The target is a DNA-binding PadR family transcriptional regulator from Erwiniaceae.

Target sequence (possibly a single domain): MKKTLHPQESNVDESKKASDSGKNQARRGKAFTRTELVLLVLHLIRLNPTHGYEVITSIRDYSQGVYRPSPGVIYPILTSIEEEKYATTIESGGGKKQYSLTAAGEAFLARHHEALRDTLIKMKKLVVSQTQKDPLIEEAFEKLKFSLRTLTTNRTINTDERAAIVDAIIEASEKIRRI

Starting minibinder: NELKEMFEYAKKTDMTPEELETFFNAFVERYMKRFKKGELTEEDDEAFERMHEYFEEVMRRSRQ

Predicted complex (target, then binder):
């Protein structure tokens, strides 16, 4: 029987992730200590003032999708850095509030710059270790990207062309999922 | 479980992004209160995960 689970089903039942649960768990929570996550959060806020709910997405995007901490880990950190005055909320356009580093937060990062650097290196190593870099698969993907770039160079694709491209990509995705 | 009920309410209610942001902040305050008391359960963490995913989706669409 296939291990296929119902679409859109929550993954709280670990049956679908049994073989990868240890790696995913290490990437999610055990991969970084609280101190490392504090440094990472402050660093990301420094780079771009960020809403609290966007911090998790920012970490995921920074790690190229291989690491996503839970809100239960991140929100206690956000509360702590605000209470310690390392970050504060500011009002952005549209009435929304976002975190911005204070002078104290900047000083904290400067004092711990080597620990931050080590944390960023650790993230890079995690990304490399979890990325499947098969040379033949990568070459095939680059060939696809080249075809798309060539097609759209100096022109806009029409509706029929867009539909054909989308259908081809979806079909390839479905065939890969069935492997 | 109160946090799970709050998530289900938010999902069923047709809130504007602004209303949902206010509601989400109340959700987070409730979660953090239970966190500080050491009363969190796995169900609380699951509810927070789902509420956060829902909130991110609504905020992402509101930027369109």
């Amino acid at each position: 029987m296939k291990k296929t689970l119902h679409p859109q089903e929550s993954n709280v039942d670990e049956s679908k992730k049994a073989s990868d649960s240890g790696k995913n768990q290490a990437r999610r929570g055990k991969a970084f200590t609280r101190t490392e996550l504090v440094l990472l959060v402050l660093h990301l806020i420094r780079l771009n003032p960020t809403h609290g709910y966007e911090v998790i997405t920012s970490i995921r995007d920074y790690s190229q999708g291989v690491y996503r901490p839970s809100p239960g880990v991140i929100y206690p950190i956000l509360t702590s850095i605000e209470e310690e005055k390392y970050a504060t909320t500011i009002e952005s356009g549209g009435g929304k509030k976002q975190y911005s580093l204070t002078a104290a937060g900047e000083a904290f990062l400067a004092r711990h710059h080597e620990a931050l650097r080590d944390t960023l290196i650790k993230m890079k190593k995690l990304v490399v270790s979890q990325t499947q870099k098969d040379p033949l698969i990568e070459e095939a993907f680059e060939k696809l990207k080249f075809s798309l770039r060539t097609l759209t160079t100096n022109r806009t694709i029409n509706t029929d062309e867009r539909a054909a491209i989308v259908d081809a990509i979806i079909e390839a995705s479905e065939k890969i999922r069935r492997i | 479980n109160e946090l799970k009920e709050m998530f289900e309410y938010a999902k069923k209610t047709d809130m504007t992004p602004e209303e949902l942001e206010t509601f989400f902040n109340a959700f987070v305050e409730r979660y953090m209160k239970r966190f500080k008391k050491g009363e969190l359960t796995e169900e609380d963490d699951e509810a927070f995960e789902r509420m956060h995913e829902y909130f991110e989706e609504v905020m992402r669409r509101s930027r369109q």

All structures and outcomes here are computed predictions, and no binding has been measured.

## Trial 1: position 31

The edit is Y to D at position 31, in the binder's second helix, where the tyrosine lies against target G72. It is predicted to be very harmful, and the starting design remains the parent sequence. No reliable pose emerges. Glycine leaves its backbone exposed, and a short, charged aspartate probably covers that surface poorly compared with a ring.

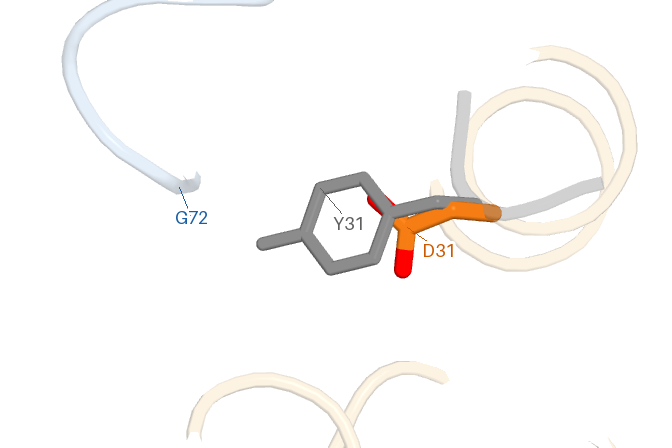
Y to D at position 31 near target G72, overlaid on the parent's pose, with the old side chain gray, the new one orange and target residues blue. In every panel, a dashed line is a polar contact in that particular model; the text goes by what most predictions agree on, which may be fewer bonds.

## Trial 2: position 49

In the binder's third helix, E49 forms a salt bridge with target R68. Changing E to M at position 49 is predicted to be severely harmful, so the edit is dropped. The variant cannot be placed on the target with confidence. Methionine has a similar reach but no charge, which suggests that the pairing with arginine matters.

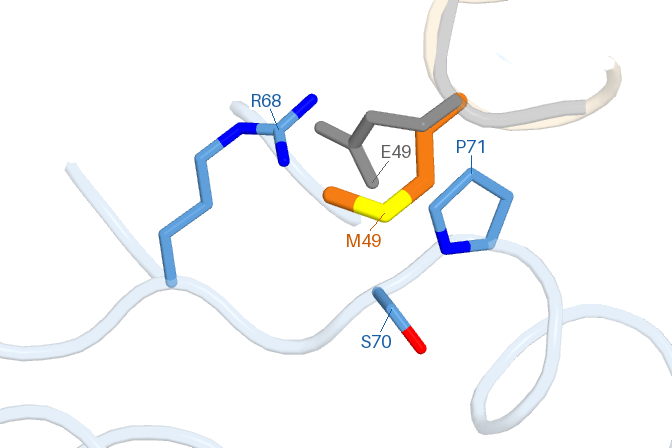
E to M at position 49, overlaid on the parent's pose, with target R68, S70 and P71.

## Trial 3: positions 55 and 62

This trial combines F to Y at position 55 with S to D at position 62, both in the third helix. F55 rests on target Y53, while S62 makes no lasting contact. The pair is predicted to be very harmful and is discarded. The binding pose becomes uncertain. The added hydroxyl may fit badly, or the aspartate may unsettle the helix, but the two effects cannot be separated.

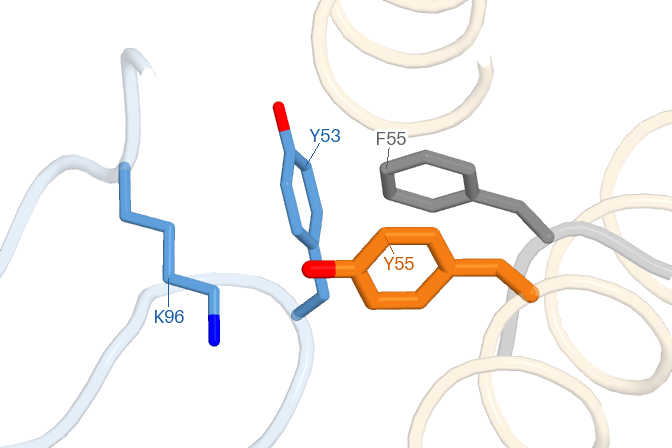
F to Y at position 55, with target Y53 and K96.

## Trial 4: position 48

The edit F to Y at position 48 alters a third-helix ring that covers target P71, G72 and Y75. It is predicted to be highly harmful, and the parent sequence stays. No dependable pose is found. Since only a hydroxyl is added, the site probably lacks the room or the hydrogen-bond partner to accept it.

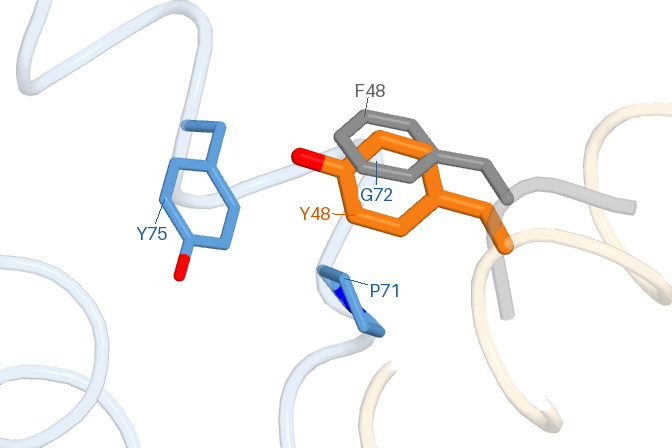
F to Y at position 48, with target P71, G72 and Y75.

## Trial 5: positions 55 and 63

Here the edits are F to M at position 55 and R to F at position 63. F55 touches target Y53. Binder R63, near the end of the chain, hydrogen-bonds to Y53, forms a salt bridge with target E54 and sits near the like charge of target K96.

Together they are predicted to be harmless, but with no gain they are not kept. M55 still meets Y53, while F63 has no stable contact. Methionine seems an adequate nonpolar substitute, and losing the arginine's bonds may be offset by removing its repulsion.

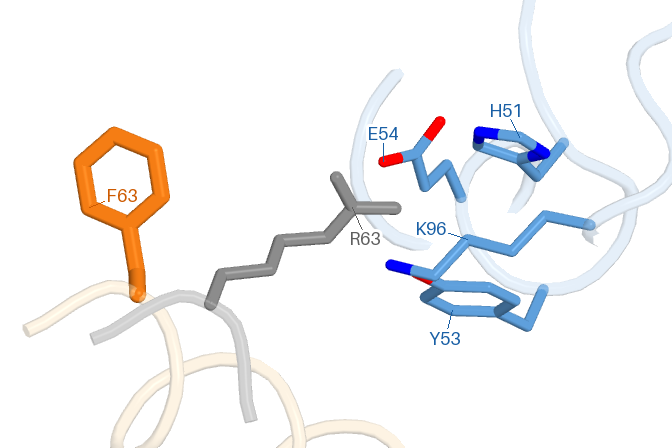
R to F at position 63, with target H51, Y53, E54 and K96.

## Trial 6: position 59

Binder M59, in the third helix, leans on target Y53. The edit M to W at position 59 is predicted to be harmful and is not adopted. The tryptophan lies against target K96 instead, the pose moves, and binder R63 loses its hydrogen bond to Y53. The large, rigid ring probably cannot fit where the flexible methionine does.

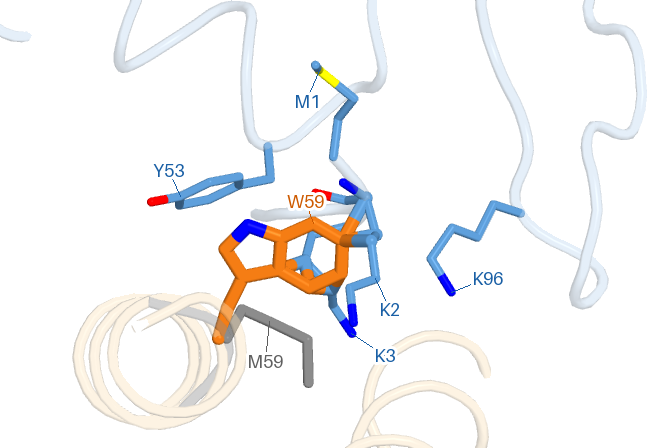
M to W at position 59, with the old binder overlaid on the new pose, near target Y53 and K96.

## Trial 7: position 24

The edit is F to Q at position 24, a second-helix site in contact with target Y75. This is predicted to be harmful, and the phenylalanine stays. Glutamine only grazes Y75, and binder H52 loses both its packing and its hydrogen bond with that tyrosine. An aromatic ring here likely helps seat Y75 between the binder's helices.

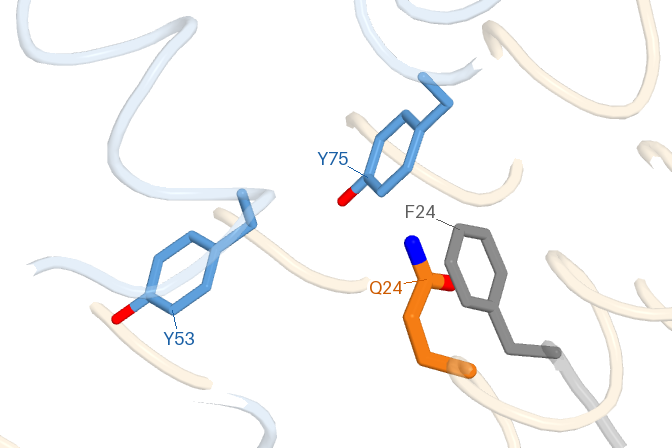
F to Q at position 24, with target Y53 and Y75.

## Trial 8: position 55

Changing F to N at position 55 replaces the ring that rests on target Y53. The edit is predicted to be harmful and is set aside. Asparagine hardly reaches Y53, and the hydrogen bonds from binder H52 to target Y75 and from binder R63 to Y53 disappear. Taken with trial 5, this suggests a need for a sizeable nonpolar side chain, though not necessarily a ring.

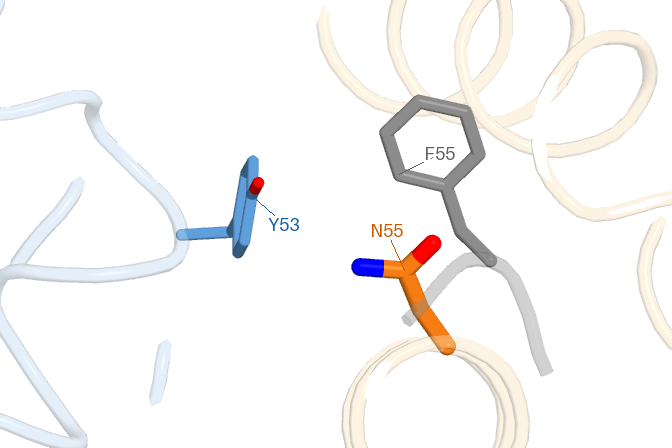
F to N at position 55, with target Y53.

## Trial 9: position 35

Late in the second helix, binder F35 sits against target P76. The edit, F to R at position 35, is predicted to be harmful, leaving the parent sequence unchanged. Arginine still contacts P76 but brings its positive charge near target R34. Binder K36 also loses its salt bridge with target E83, although binder E49 gains contact with target P71. Repulsion and the lost bridge plausibly explain the cost.

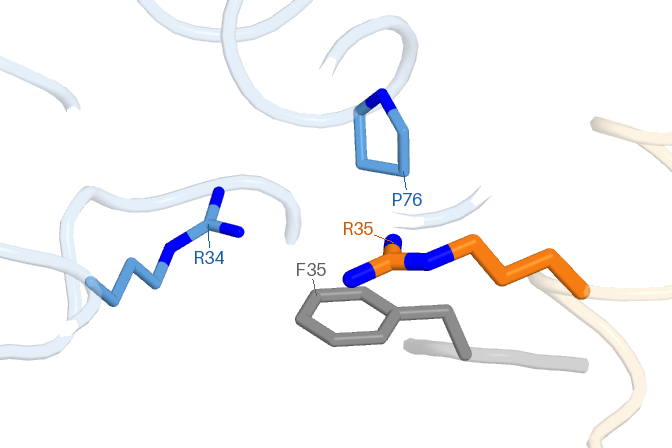
F to R at position 35, with target R34 and P76.

## Trial 10: position 49

This trial makes the edit E to H at position 49, the partner of target R68 in a salt bridge. It is predicted to be very harmful and is rejected. Histidine just brushes target P71 and makes no bridge, and binder H52 loses its hydrogen bond to target Y75. Polarity without a negative charge appears insufficient here.

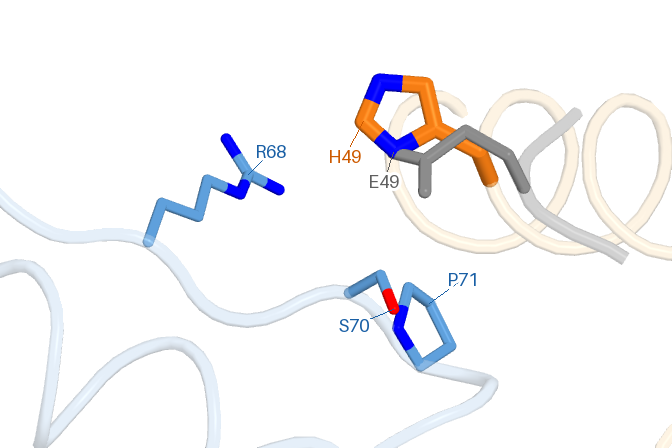
E to H at position 49, with target R68, S70 and P71.

## Trial 11: position 50

Binder R50, in the third helix, has no consistent contact with the target. The edit R to K at position 50 is predicted to be harmless, with no advantage that would carry it forward. Lysine also stays clear of the target, and keeping the same charge outside the interface probably changes little.

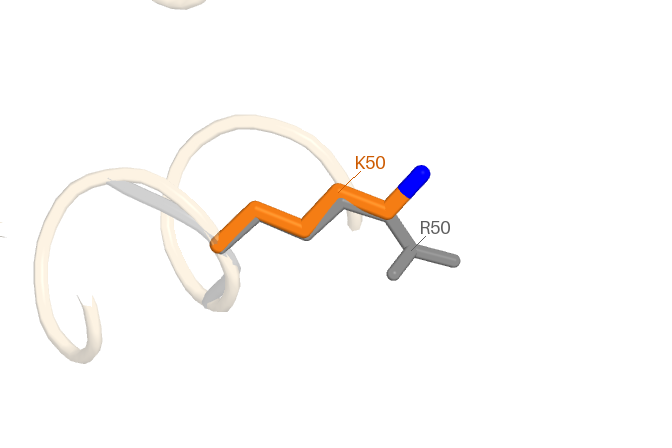
R to K at position 50, with the old binder overlaid on the new pose and no target residue near enough to draw.

## Trial 12: position 48

The edit is F to M at position 48, where the ring spans target P71, G72 and Y75. It is predicted to be harmful, so F48 remains. Methionine keeps P71 and Y75 but loses G72. Binder E49 picks up P71, while binder R63 loses its bond to target Y53. With tyrosine also disfavored, this site seems to suit a flat, wholly nonpolar ring.

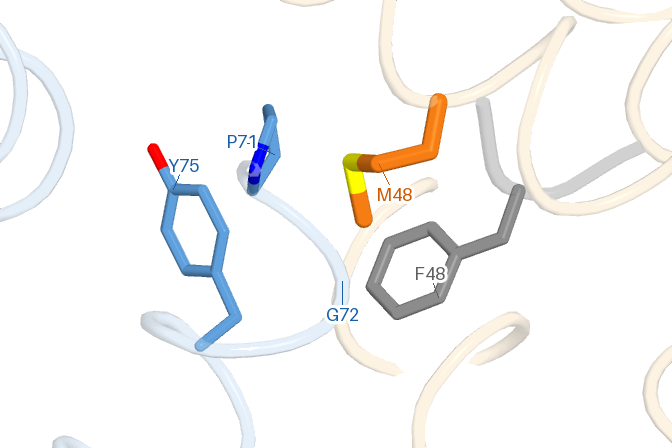
F to M at position 48, with target P71, G72 and Y75.

## Trial 13: positions 46 and 50

The edits are E to Y at position 46 and R to Y at position 50, neither of which holds a regular contact with the target. The combination is predicted to be harmful and is not retained. Neither tyrosine engages the target steadily, so the contacts do not explain the result.

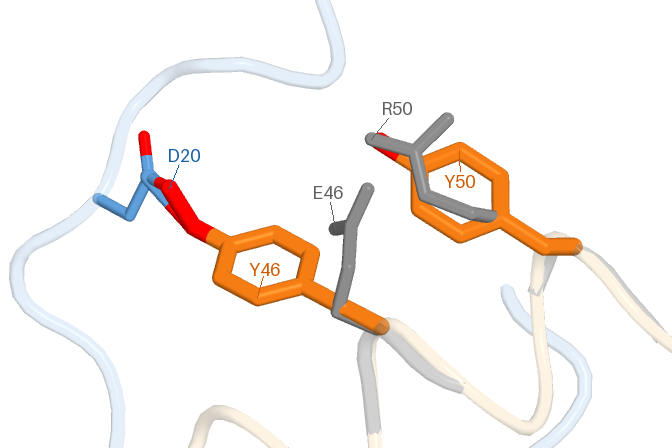
E to Y at position 46 and R to Y at position 50, with the old binder overlaid on the new pose, and target D20.

## Trial 14: positions 45 and 56

This trial pairs D to N at position 45 with E to A at position 56, both in the third helix. Binder D45 has no persistent contact, and binder E56 hydrogen-bonds to target T57. The pair is predicted to be helpful, and the variant becomes the parent sequence.

N45 lightly touches target G72, and A56 skims target Y53. The pose shifts, bringing binder E49 against target P71, while the hydrogen bonds from binder H52 to target Y75 and from binder R63 to Y53 are lost. Removing charge or bulk may let the helix settle better, but neither edit can be credited alone.

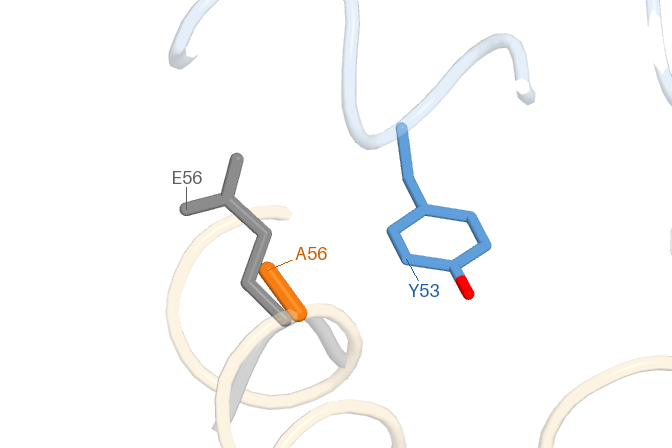
E to A at position 56, with the old binder overlaid on the new pose, and target Y53.

## Trial 15: positions 18 and 38

The edits are E to R at position 18 and G to F at position 38. Binder E18, in the second helix, makes glancing contact with target G94, and binder G38 lies in a loop with no firm contact. They are predicted to be very harmful together, and both are dropped. No convincing pose remains. The loop may need glycine's flexibility, or the reversed charge may be unfavorable; either could be responsible.

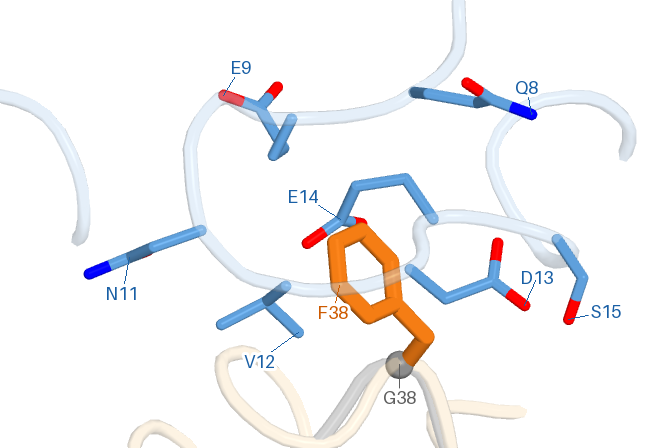
G to F at position 38, overlaid on the parent's pose, with target Q8, E9 and N11 through S15.

## Trial 16: position 52

Binder H52, in the third helix, hydrogen-bonds to the backbone of target Y53 and nestles among target Y53, I56, P71 and Y75. The edit H to F at position 52 is predicted to be helpful, and it joins the parent sequence.

Phenylalanine contacts Y53, I56, P71 and target R68, giving up Y75 and the hydrogen bond. As the pose adjusts, binder E21 forms a salt bridge with target K96, binder M32 reaches Y75, and binder E49 meets target S70. This largely hydrophobic pocket probably gains more from a nonpolar ring than from histidine's bond.

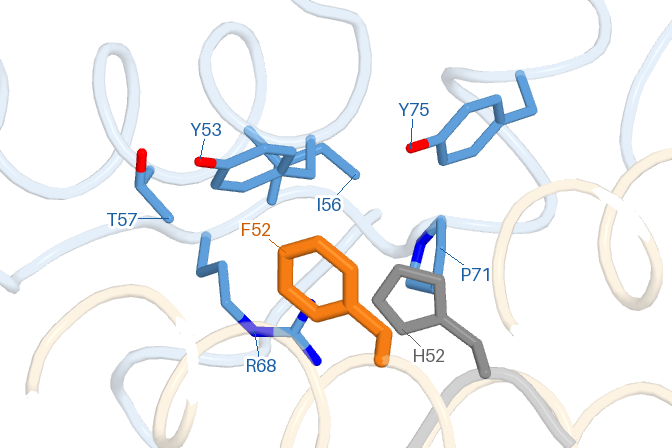
H to F at position 52, with target Y53, I56, T57, R68, P71 and Y75.

## Trial 17: position 49

Binder E49 now lies against target S70 and P71 as well as pairing with target R68. Changing E to I at position 49 is predicted to be severely harmful, and the glutamate is kept. The variant has no trustworthy pose. Like methionine and histidine, isoleucine lacks the negative charge that appears to anchor the binder at R68.

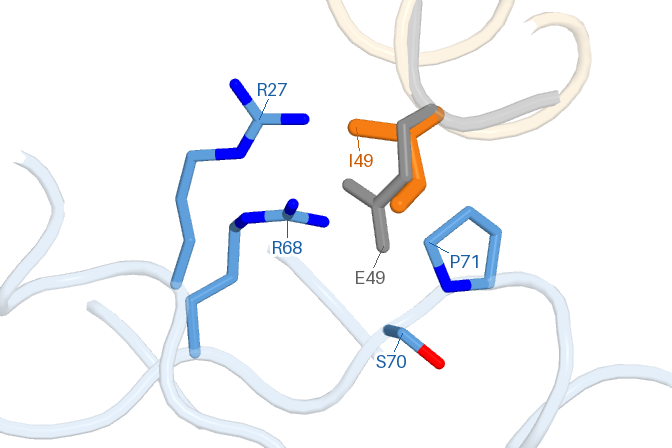
E to I at position 49, overlaid on the parent's pose, with target R27, R68, S70 and P71.

## Trial 18: position 24

The edit is F to Y at position 24, whose ring rests against target Y75. It is predicted to be helpful and enters the parent sequence. The tyrosine keeps that contact, hydrogen-bonds to Y75 and also touches target Y53. It likely succeeds by preserving the ring that glutamine lacks while adding a hydroxyl with a partner in reach.

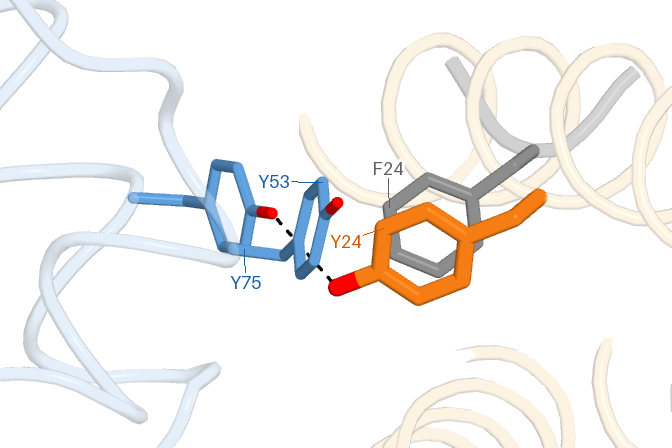
F to Y at position 24, with target Y53 and Y75.

## What the predictions favor

The best design overall is the variant from trial 18: NELKEMFEYAKKTDMTPEELETFYNAFVERYMKRFKKGELTEEDNEAFERMFEYFAEVMRRSRQ

It differs from the start by Y24, N45, F52 and A56, and is predicted to be far better, with a confidently modelled interface.

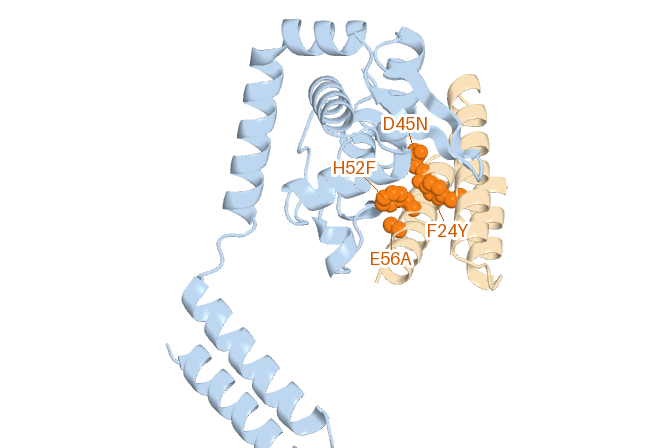
The final complex, with the target pale blue, the binder pale orange and the side chains that differ from the start as orange spheres.

The predictions favor a mostly aromatic face on the binder's second and third helices. Binder F48 covers target P71, G72 and Y75, and binder F52 fills the pocket beside target Y53 and I56. Position 24 does best with tyrosine, which both contacts and hydrogen-bonds to target Y75. Binder Y31 covers target G72, binder F35 meets target P76, and position 55 suits a sizeable nonpolar residue against target Y53. Binder V28 and M32 add packing around target Y75, though neither was varied.

Among the charged residues, binder E49 opposite target R68 has the strongest support, since every replacement tried is predicted to be very harmful. The final model also has untested salt bridges from binder E21 to target K96, binder K36 to target E83, and binder E53 to target R60 and R68, plus a hydrogen bond from binder N25 to the backbone of target G94. N45 and A56 are supported only as a pair.

The predictions argue against swapping the rings at binder positions 24, 31 and 55 for smaller polar residues, and against arginine at 35, tryptophan at 59, or tyrosine or methionine at 48. An added hydroxyl is favored where it finds a partner, as at 24, but is a risk in a nonpolar site such as 48.